# Substitutions in a minibinder against an AMP-dependent synthetase/ligase domain

A helical aspartate marked one end of the binding site, where it accepted hydrogen bonds from a loop of the starting 91-residue minibinder. It belonged to the target, an AMP-dependent synthetase/ligase domain-containing protein from Streptosporangiaceae.

Target sequence, possibly a single domain of the protein: MRALAAAVRKISPGRSDRIALLCPGTMRSHHIRHAILAAGAEAVQVSPLMSVDEIMRLLLDSGAVVMLCHRDMITLGSQAARMAGIRLFTIGPPSSAPGSDGRLEDLAEALVATAKG

Starting binder: EATIDPRAKPGETVRIDLSKVPIKRVLDSNGRPAPLDPEDRRSLRARVVESSPGPGSSFKALEGIDAKGRRLRVIFFPKNREITDAYVIVL

Predicted structure:
């Protein structure tokens, strides 16, 4: 939780920044949402059932500054984020799929490693 | 009312009159609010950069340079060629 929240703060350091979360699986989604809230940000929940048009409208209407997107949704999430002009970071196990600015868990690991060194 | 040819493809140039487009929000390239004065909402010669990019998508994206030299991306979701909502991103 602390390492994920630190990673979120590094991605989006503004107080009350809105971070879109596109993540299937209720438990996994709640876990990442809590990291967003612990970082001082606001979560914009994006349903995995939404079309790219619905996601784009939500991003543009909410003013989300970044998206956290589970790897399984990367095709849909990357289309919406790219056109809305915001960065996208993946969550979940590593994937070779293109379309992201990095993986949240990798950033969290790097921050822990730096603190130890 | 602003309209667009639904067959317009990426790379094509179109003209859109921003004063006739119902602009819902103006944003910067980080998703935050940006200013676009009503006097800057004028006819824009723009290039289509995206058009209906996949299943379940109807949106179009245009890019052009306004009179102040700013690069604008205009995103909208036409219904029956009619533009009902638009978002402007100041790049």
């Amino acid at each position: 939780m602390r390492a994920l929240a630190a990673a979120v703060r590094k991605i989006s350091p503004g107080r009350s920044d809105r971070i879109a979360l596109l993540c299937p699986g209720t438990m996994r989604s709640h876990h990442i949402r809590h990291a967003i809230l612990a970082a001082g940000a606001e979560a914009v929940q994006v349903s995995p059932l939404m079309s790219v048009d619905e996601i784009m409208r939500l991003l543009l209407d909410s003013g989300a500054v970044v998206m956290l997107c589970h790897r399984d949704m990367i095709t849909l999430g990357s289309q919406a984020a790219r056109m809305a002009g915001i960065r996208l970071f993946t969550i979940g196990p590593p994937s070779s799929a293109p379309g992201s600015d990095g993986r949240l868990e990798d950033l969290a690991e790097a921050l822990v490693a730096t603190a130890k060194g | 009312e602003a309209t667009i040819d639904p067959r317009a493809k990426p790379g094509e140039t179109v003209r859109i009159d921003l004063s006739k487009v119902p602009i819902k929000r103006v944003l910067d390239s980080n998703g935050r609010p940006a200013p676009l004065d009503p006097e800057d909402r004028r006819s824009l010669r723009a290039r289509v950069v995206e058009s209906s990019p996949g299943p379940g998508s109807s949106f179009k994206a245009l890019e052009g340079i306004d009179a102040k030299g700013r690069r604008l991306r205009v995103i909208f979701f036409p219904k029956n060629r009619e533009i009902t909502d638009a978002y402007v991103i100041v790049l």

All structures and binding effects here were computed, and none was tested experimentally. Each mutant was made from the best design so far, called the baseline, and compared with it. Substitutions always refer to the binder.

## Gly56Val and Ile75Phe

Loop residue Gly56 grazed target Ser51 and Asp53, while Ile75, on strand 5, lay against target Met56 and Leu60. The mutant greatly underperformed in silico. Phe75 additionally reached target Ala84, but binder Arg25 and Leu27 lost their interactions with Leu60, and binder Ser57 lost its hydrogen bond to Asp53. Added bulk may have unsettled the fit.

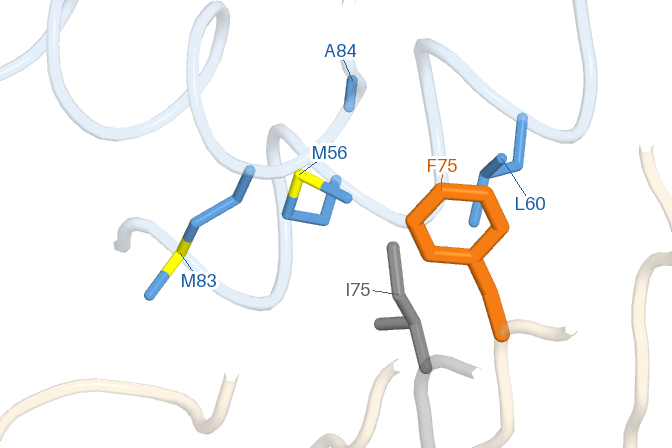
Ile75Phe is shown with the old side chain gray, the new one orange, and target Met56, Leu60, Met83 and Ala84 blue. Each close-up shows one of several predicted models, with close polar atoms joined by dashes; the text goes by what most predictions agree on, which may be fewer bonds.

## Glu50Leu and Ile75Leu

Glu50, on strand 3, formed a salt bridge with target Arg82 and touched target Met83; Ile75 met target Met56 and Leu60. By the model, binding became far less likely. Leu50 held no stable contact, and Leu75 exchanged Met56 for Met83. Losing the charge pair plausibly contributed.

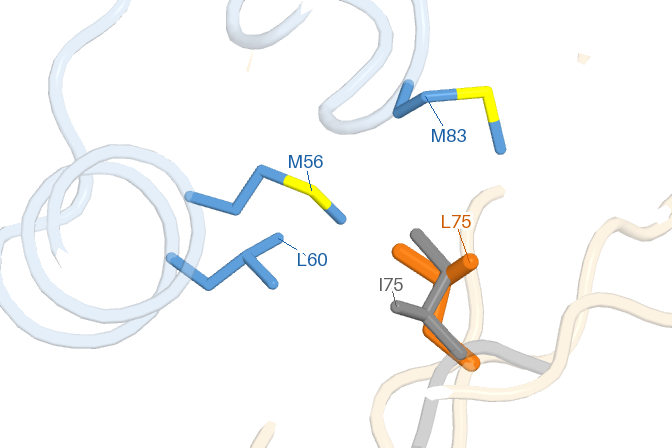
Ile75Leu is shown with target Met56, Leu60 and Met83.

## Pro53Leu and Ile89Tyr

Loop residue Pro53 skimmed target Gln79, and Ile89, on strand 6, rested on target Ala84. This pair underperformed severely in silico. The binder could not be placed reliably, so contacts offered no explanation.

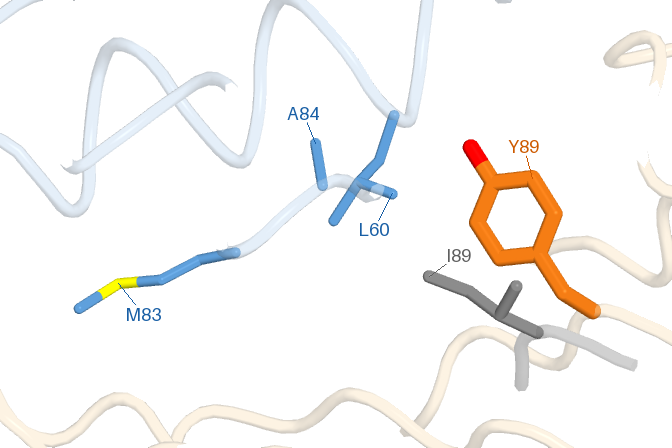
Ile89Tyr is shown with target Leu60, Met83 and Ala84.

## Glu50Tyr and Tyr87Phe

Glu50 paired with target Arg82, while Tyr87, on strand 6, touched target Leu60 and hydrogen-bonded to target Asp61. The model rated this mutant much less likely to bind. Tyr50 still touched target Met83 and Phe87 still touched Leu60, but the salt bridge and hydrogen bond vanished. Nonpolar contact apparently could not replace them.

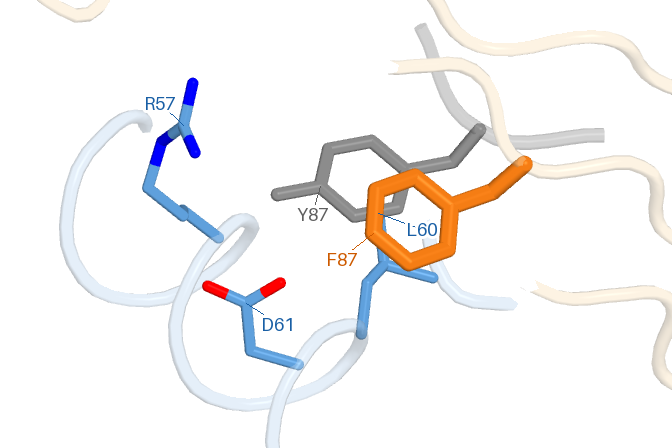
Tyr87Phe is shown with target Arg57, Leu60 and Asp61.

## Arg25Gln and Ile89Val

Arg25, on strand 2, hydrogen-bonded to the backbone of target Leu60 and Asp61 but lay near the positive target Arg18. Ile89 touched target Ala84. Performance in silico was essentially unchanged, and the baseline stayed. Gln25 kept the Asp61 backbone bond, while Val89 only brushed the target. Relief from repulsion may have offset the lost contacts.

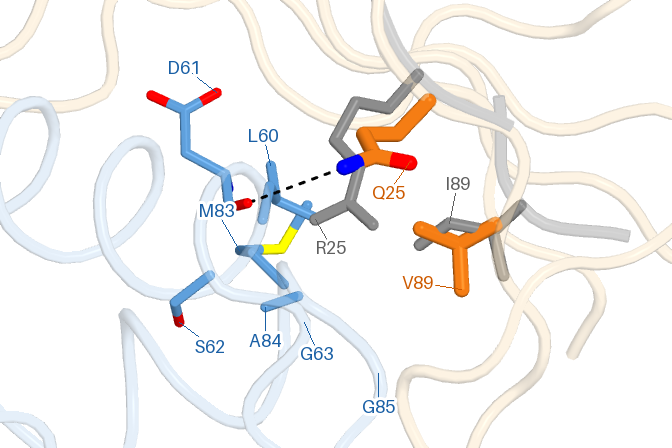
Arg25Gln and Ile89Val are shown with target residues including Leu60, Asp61 and Ala84.

## Ile23Val and Ser29Thr

Both positions lay in loops: Ile23 had no lasting target contact, and Ser29 grazed target Gly85. The mutant outperformed the baseline in silico and replaced it. Thr29 lightly touched target Gly85 and Ile86, binder Phe59 gained a backbone hydrogen bond to target Asp53, and binder Phe77 reached target Leu60. The pair may have improved the binder's seating.

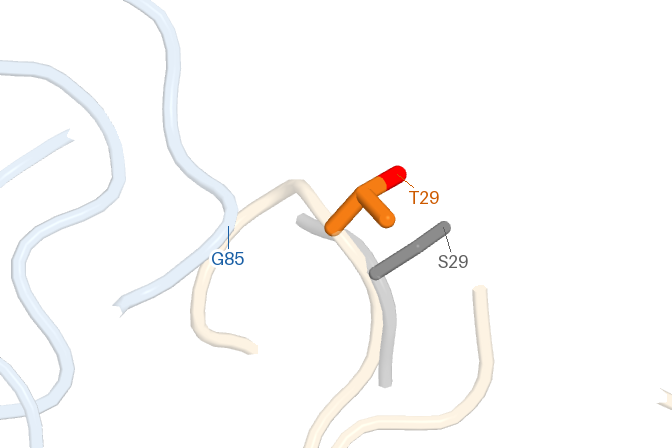
Ser29Thr is shown with target Gly85.

## Leu27Ile and Leu62Val

Leu27, on strand 2, leaned on target Leu60, whereas Leu62, on strand 4, lacked a stable target partner. Binding became more likely, by the model, and both substitutions were carried forward. Ile27 retained Leu60, which binder Ile89 now also touched. Binder Thr29 settled onto target Gly85, and binder Ile75 moved from Leu60 to target Met83. This repacking may have outweighed a lost salt bridge between binder Arg32 and target Asp17.

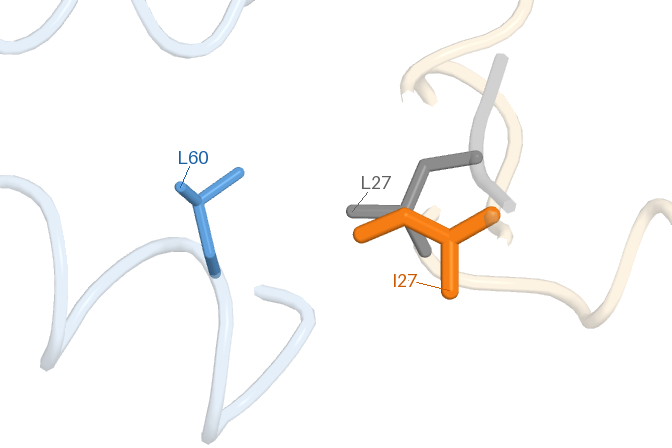
Leu27Ile is shown with target Leu60.

## Thr29Val and Phe59Asp

Thr29 sat against target Gly85, and loop residue Phe59 covered target Asp53, Met56 and Met83. In silico, the mutant underperformed by a wide margin. No dependable complex emerged, though a carboxylate would probably be ill suited among methionines and another acid.

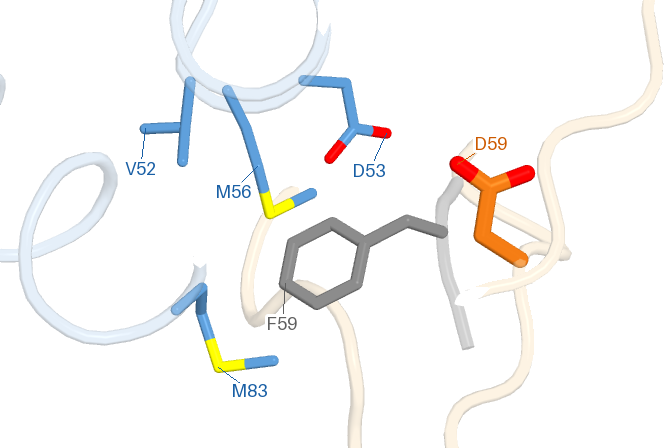
Phe59Asp is shown with target Val52, Asp53, Met56 and Met83.

## Pro53Asp and Ser57Asp

Pro53 brushed target Gln79, and Ser57, in the same loop, hydrogen-bonded to target Asp53. The model judged binding far less likely. The binder's new Asp53 found no steady partner, its Asp57 lay near target Asp53, and its Ser58 lost a side-chain bond to that acid. Charge repulsion was a likely contributor.

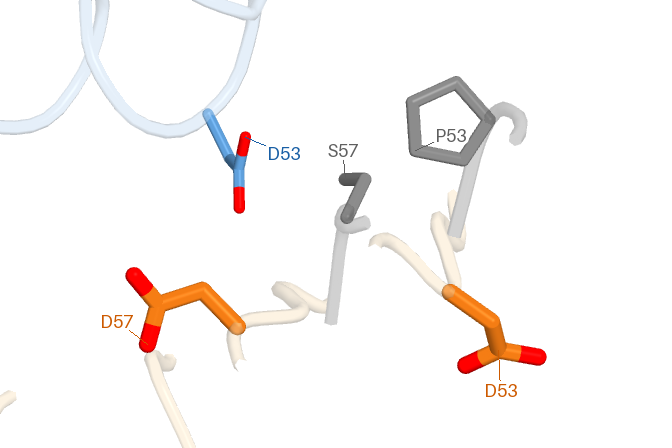
Ser57Asp and Pro53Asp are shown with target Asp53, with the old binder overlaid on the new pose.

## Ser58Ala and Arg73Tyr

Loop residue Ser58 hydrogen-bonded to target Asp53 through backbone and side chain. Arg73, on strand 5, bonded to the backbone of target Arg82 and Met83. The mutant heavily underperformed in silico and had no trustworthy pose. Losing the serine hydroxyl, the arginine's hydrogen-bond donors, or both could have been responsible.

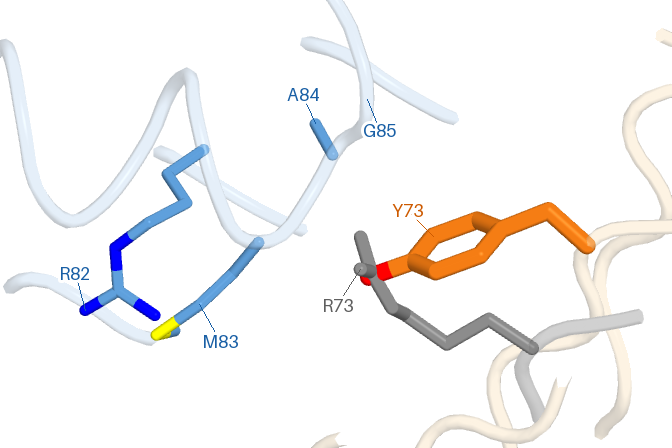
Arg73Tyr is shown with target Arg82, Met83, Ala84 and Gly85.

## Thr3Ala and Thr84Glu

Neither Thr3, in a loop, nor Thr84, on strand 6, consistently touched the target. This mutant was more likely to bind, by the model, and became the baseline. Glu84 joined binder Asp85 in salt-bridging target Arg57, although binder Ser57 lost its bond to target Asp53. The added charge pair was the likeliest reason, but Thr84Glu was never tried alone.

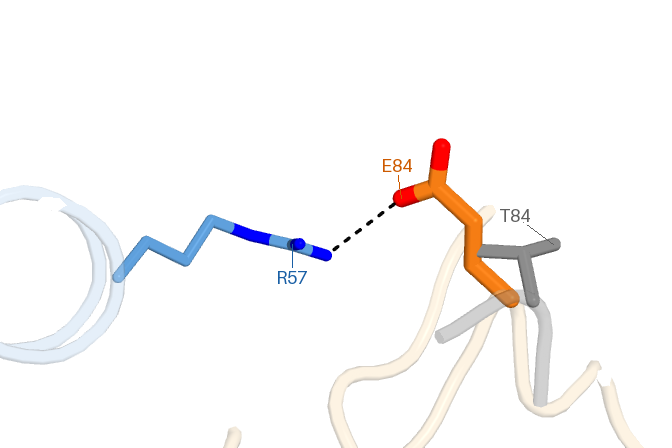
Thr84Glu is shown with target Arg57.

## Thr29Ala and Arg73Phe

Thr29 touched target Gly85, and Arg73 hydrogen-bonded to the target backbone at Arg82 and Met83. Together the substitutions greatly underperformed in silico. Ala29 lost contact, while Phe73 rested on Met83 without hydrogen bonding. The carbonyls near that helix end probably favored a positive donor over a nonpolar ring.

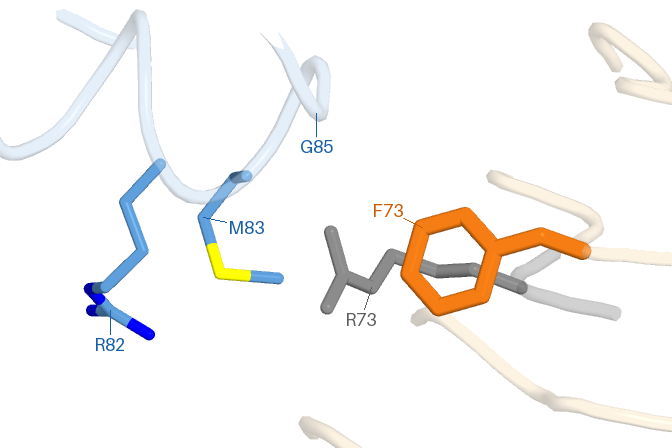
Arg73Phe is shown with target Arg82, Met83 and Gly85.

## Phe59Leu and Phe77Leu

Phe59 contacted target Met56 and Met83, while Phe77, on strand 5, lay across target Asp53, Met56 and Arg57. By the model, the mutant was less likely to bind. Both leucines kept those partners, but binder Ile27 left target Leu60, binder Ile75 left Met83, and binder Ser58 lost its side-chain bond to Asp53. Despite new loop contacts, the smaller side chains may have supported the interface less well.

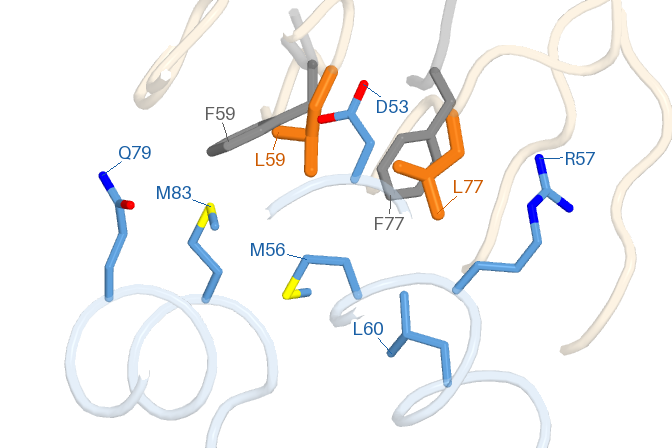
Phe77Leu and Phe59Leu are shown with target residues including Asp53, Met56, Arg57 and Met83.

## Asn30Ala and Phe77His

Loop residue Asn30 skimmed target Gly63 and Val65, and Phe77 spanned target Asp53, Met56 and Arg57. The pair sharply underperformed in silico. Without a credible pose the cause remained uncertain, although histidine may have been too polar to cover Met56.

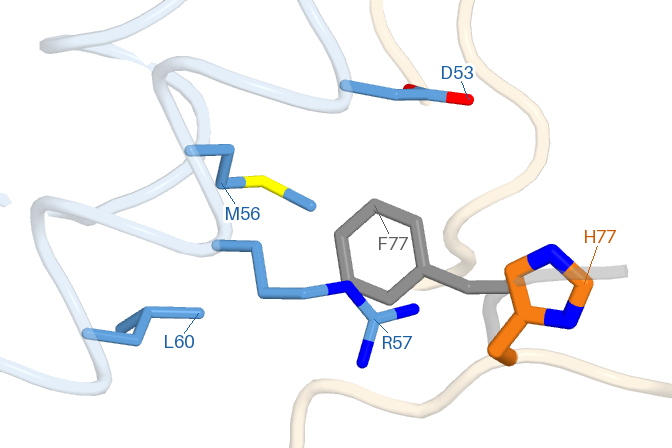
Phe77His is shown with target Asp53, Met56, Arg57 and Leu60.

## Phe77His and Glu84Tyr

Phe77 covered the same helical patch, and Glu84 paired with target Arg57. Binding was much less likely, by the model, and placement was again unreliable. Histidine's recurrence cast suspicion on it, but this mutant also removed an acidic partner of Arg57.

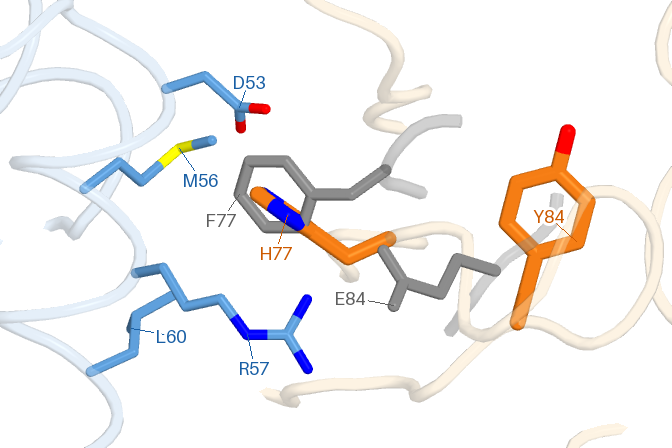
Phe77His and Glu84Tyr are shown with target Asp53, Met56, Arg57 and Leu60.

## Gly56Trp and Glu84Asp

Gly56 lightly touched target Ser51, Val52 and Asp53, while Glu84 salt-bridged target Arg57. In silico, this mutant underperformed substantially. Trp56 made no lasting contact, Asp84 scarcely reached Arg57, and binder Ser58 lost its hydrogen bonds to Asp53. Aspartate was perhaps too short, and the loop may have needed glycine's flexibility, consistent with the Gly56Val mutant.

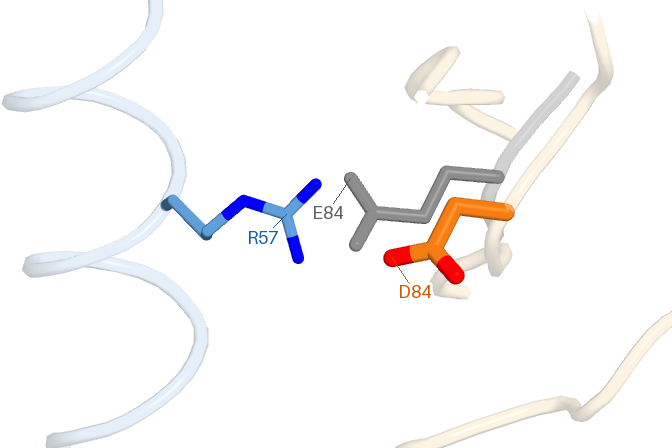
Glu84Asp is shown with target Arg57.

## The resulting design

The best design combined Ile23Val with Ser29Thr, Leu27Ile with Leu62Val, and Thr3Ala with Thr84Glu. It far outperformed the start in silico, and its interface was predicted with confidence.

Final sequence: EAAIDPRAKPGETVRIDLSKVPVKRVIDTNGRPAPLDPEDRRSLRARVVESSPGPGSSFKAVEGIDAKGRRLRVIFFPKNREIEDAYVIVL

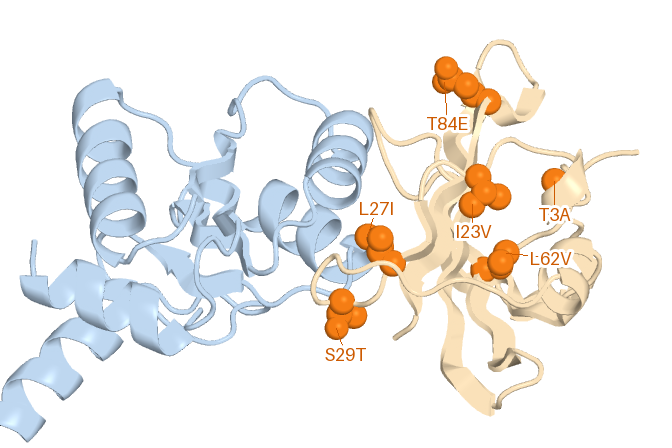
The final complex is shown with the target pale blue, the binder pale orange, and side chains that differ from the start as orange spheres.

## What the predictions favored

Because substitutions came in pairs, preferences at single positions remained inferences. The predictions favored nonpolar cover for target Met56, Leu60, Met83 and Ala84, supplied by aromatic Phe59 and Phe77 and branched Ile27, Ile75 and Ile89 on the binder. At the edge, binder Thr29 fitted against target Gly85.

Around this patch, they favored matched polar partners: binder Glu50 for target Arg82, binder Glu84 and Asp85 for target Arg57, and the hydroxyls of binder Ser58 and Tyr87 for target Asp53 and Asp61, respectively. Binder Arg73 and Arg25 donated hydrogen bonds to the target backbone, though glutamine appeared tolerable at position 25.

The predictions disfavored mutants that put acids near target Asp53, added bulk at binder position 56, placed aromatic rings at 73 or polar side chains at 59 and 77, or removed the acid at 50 or shortened it at 84.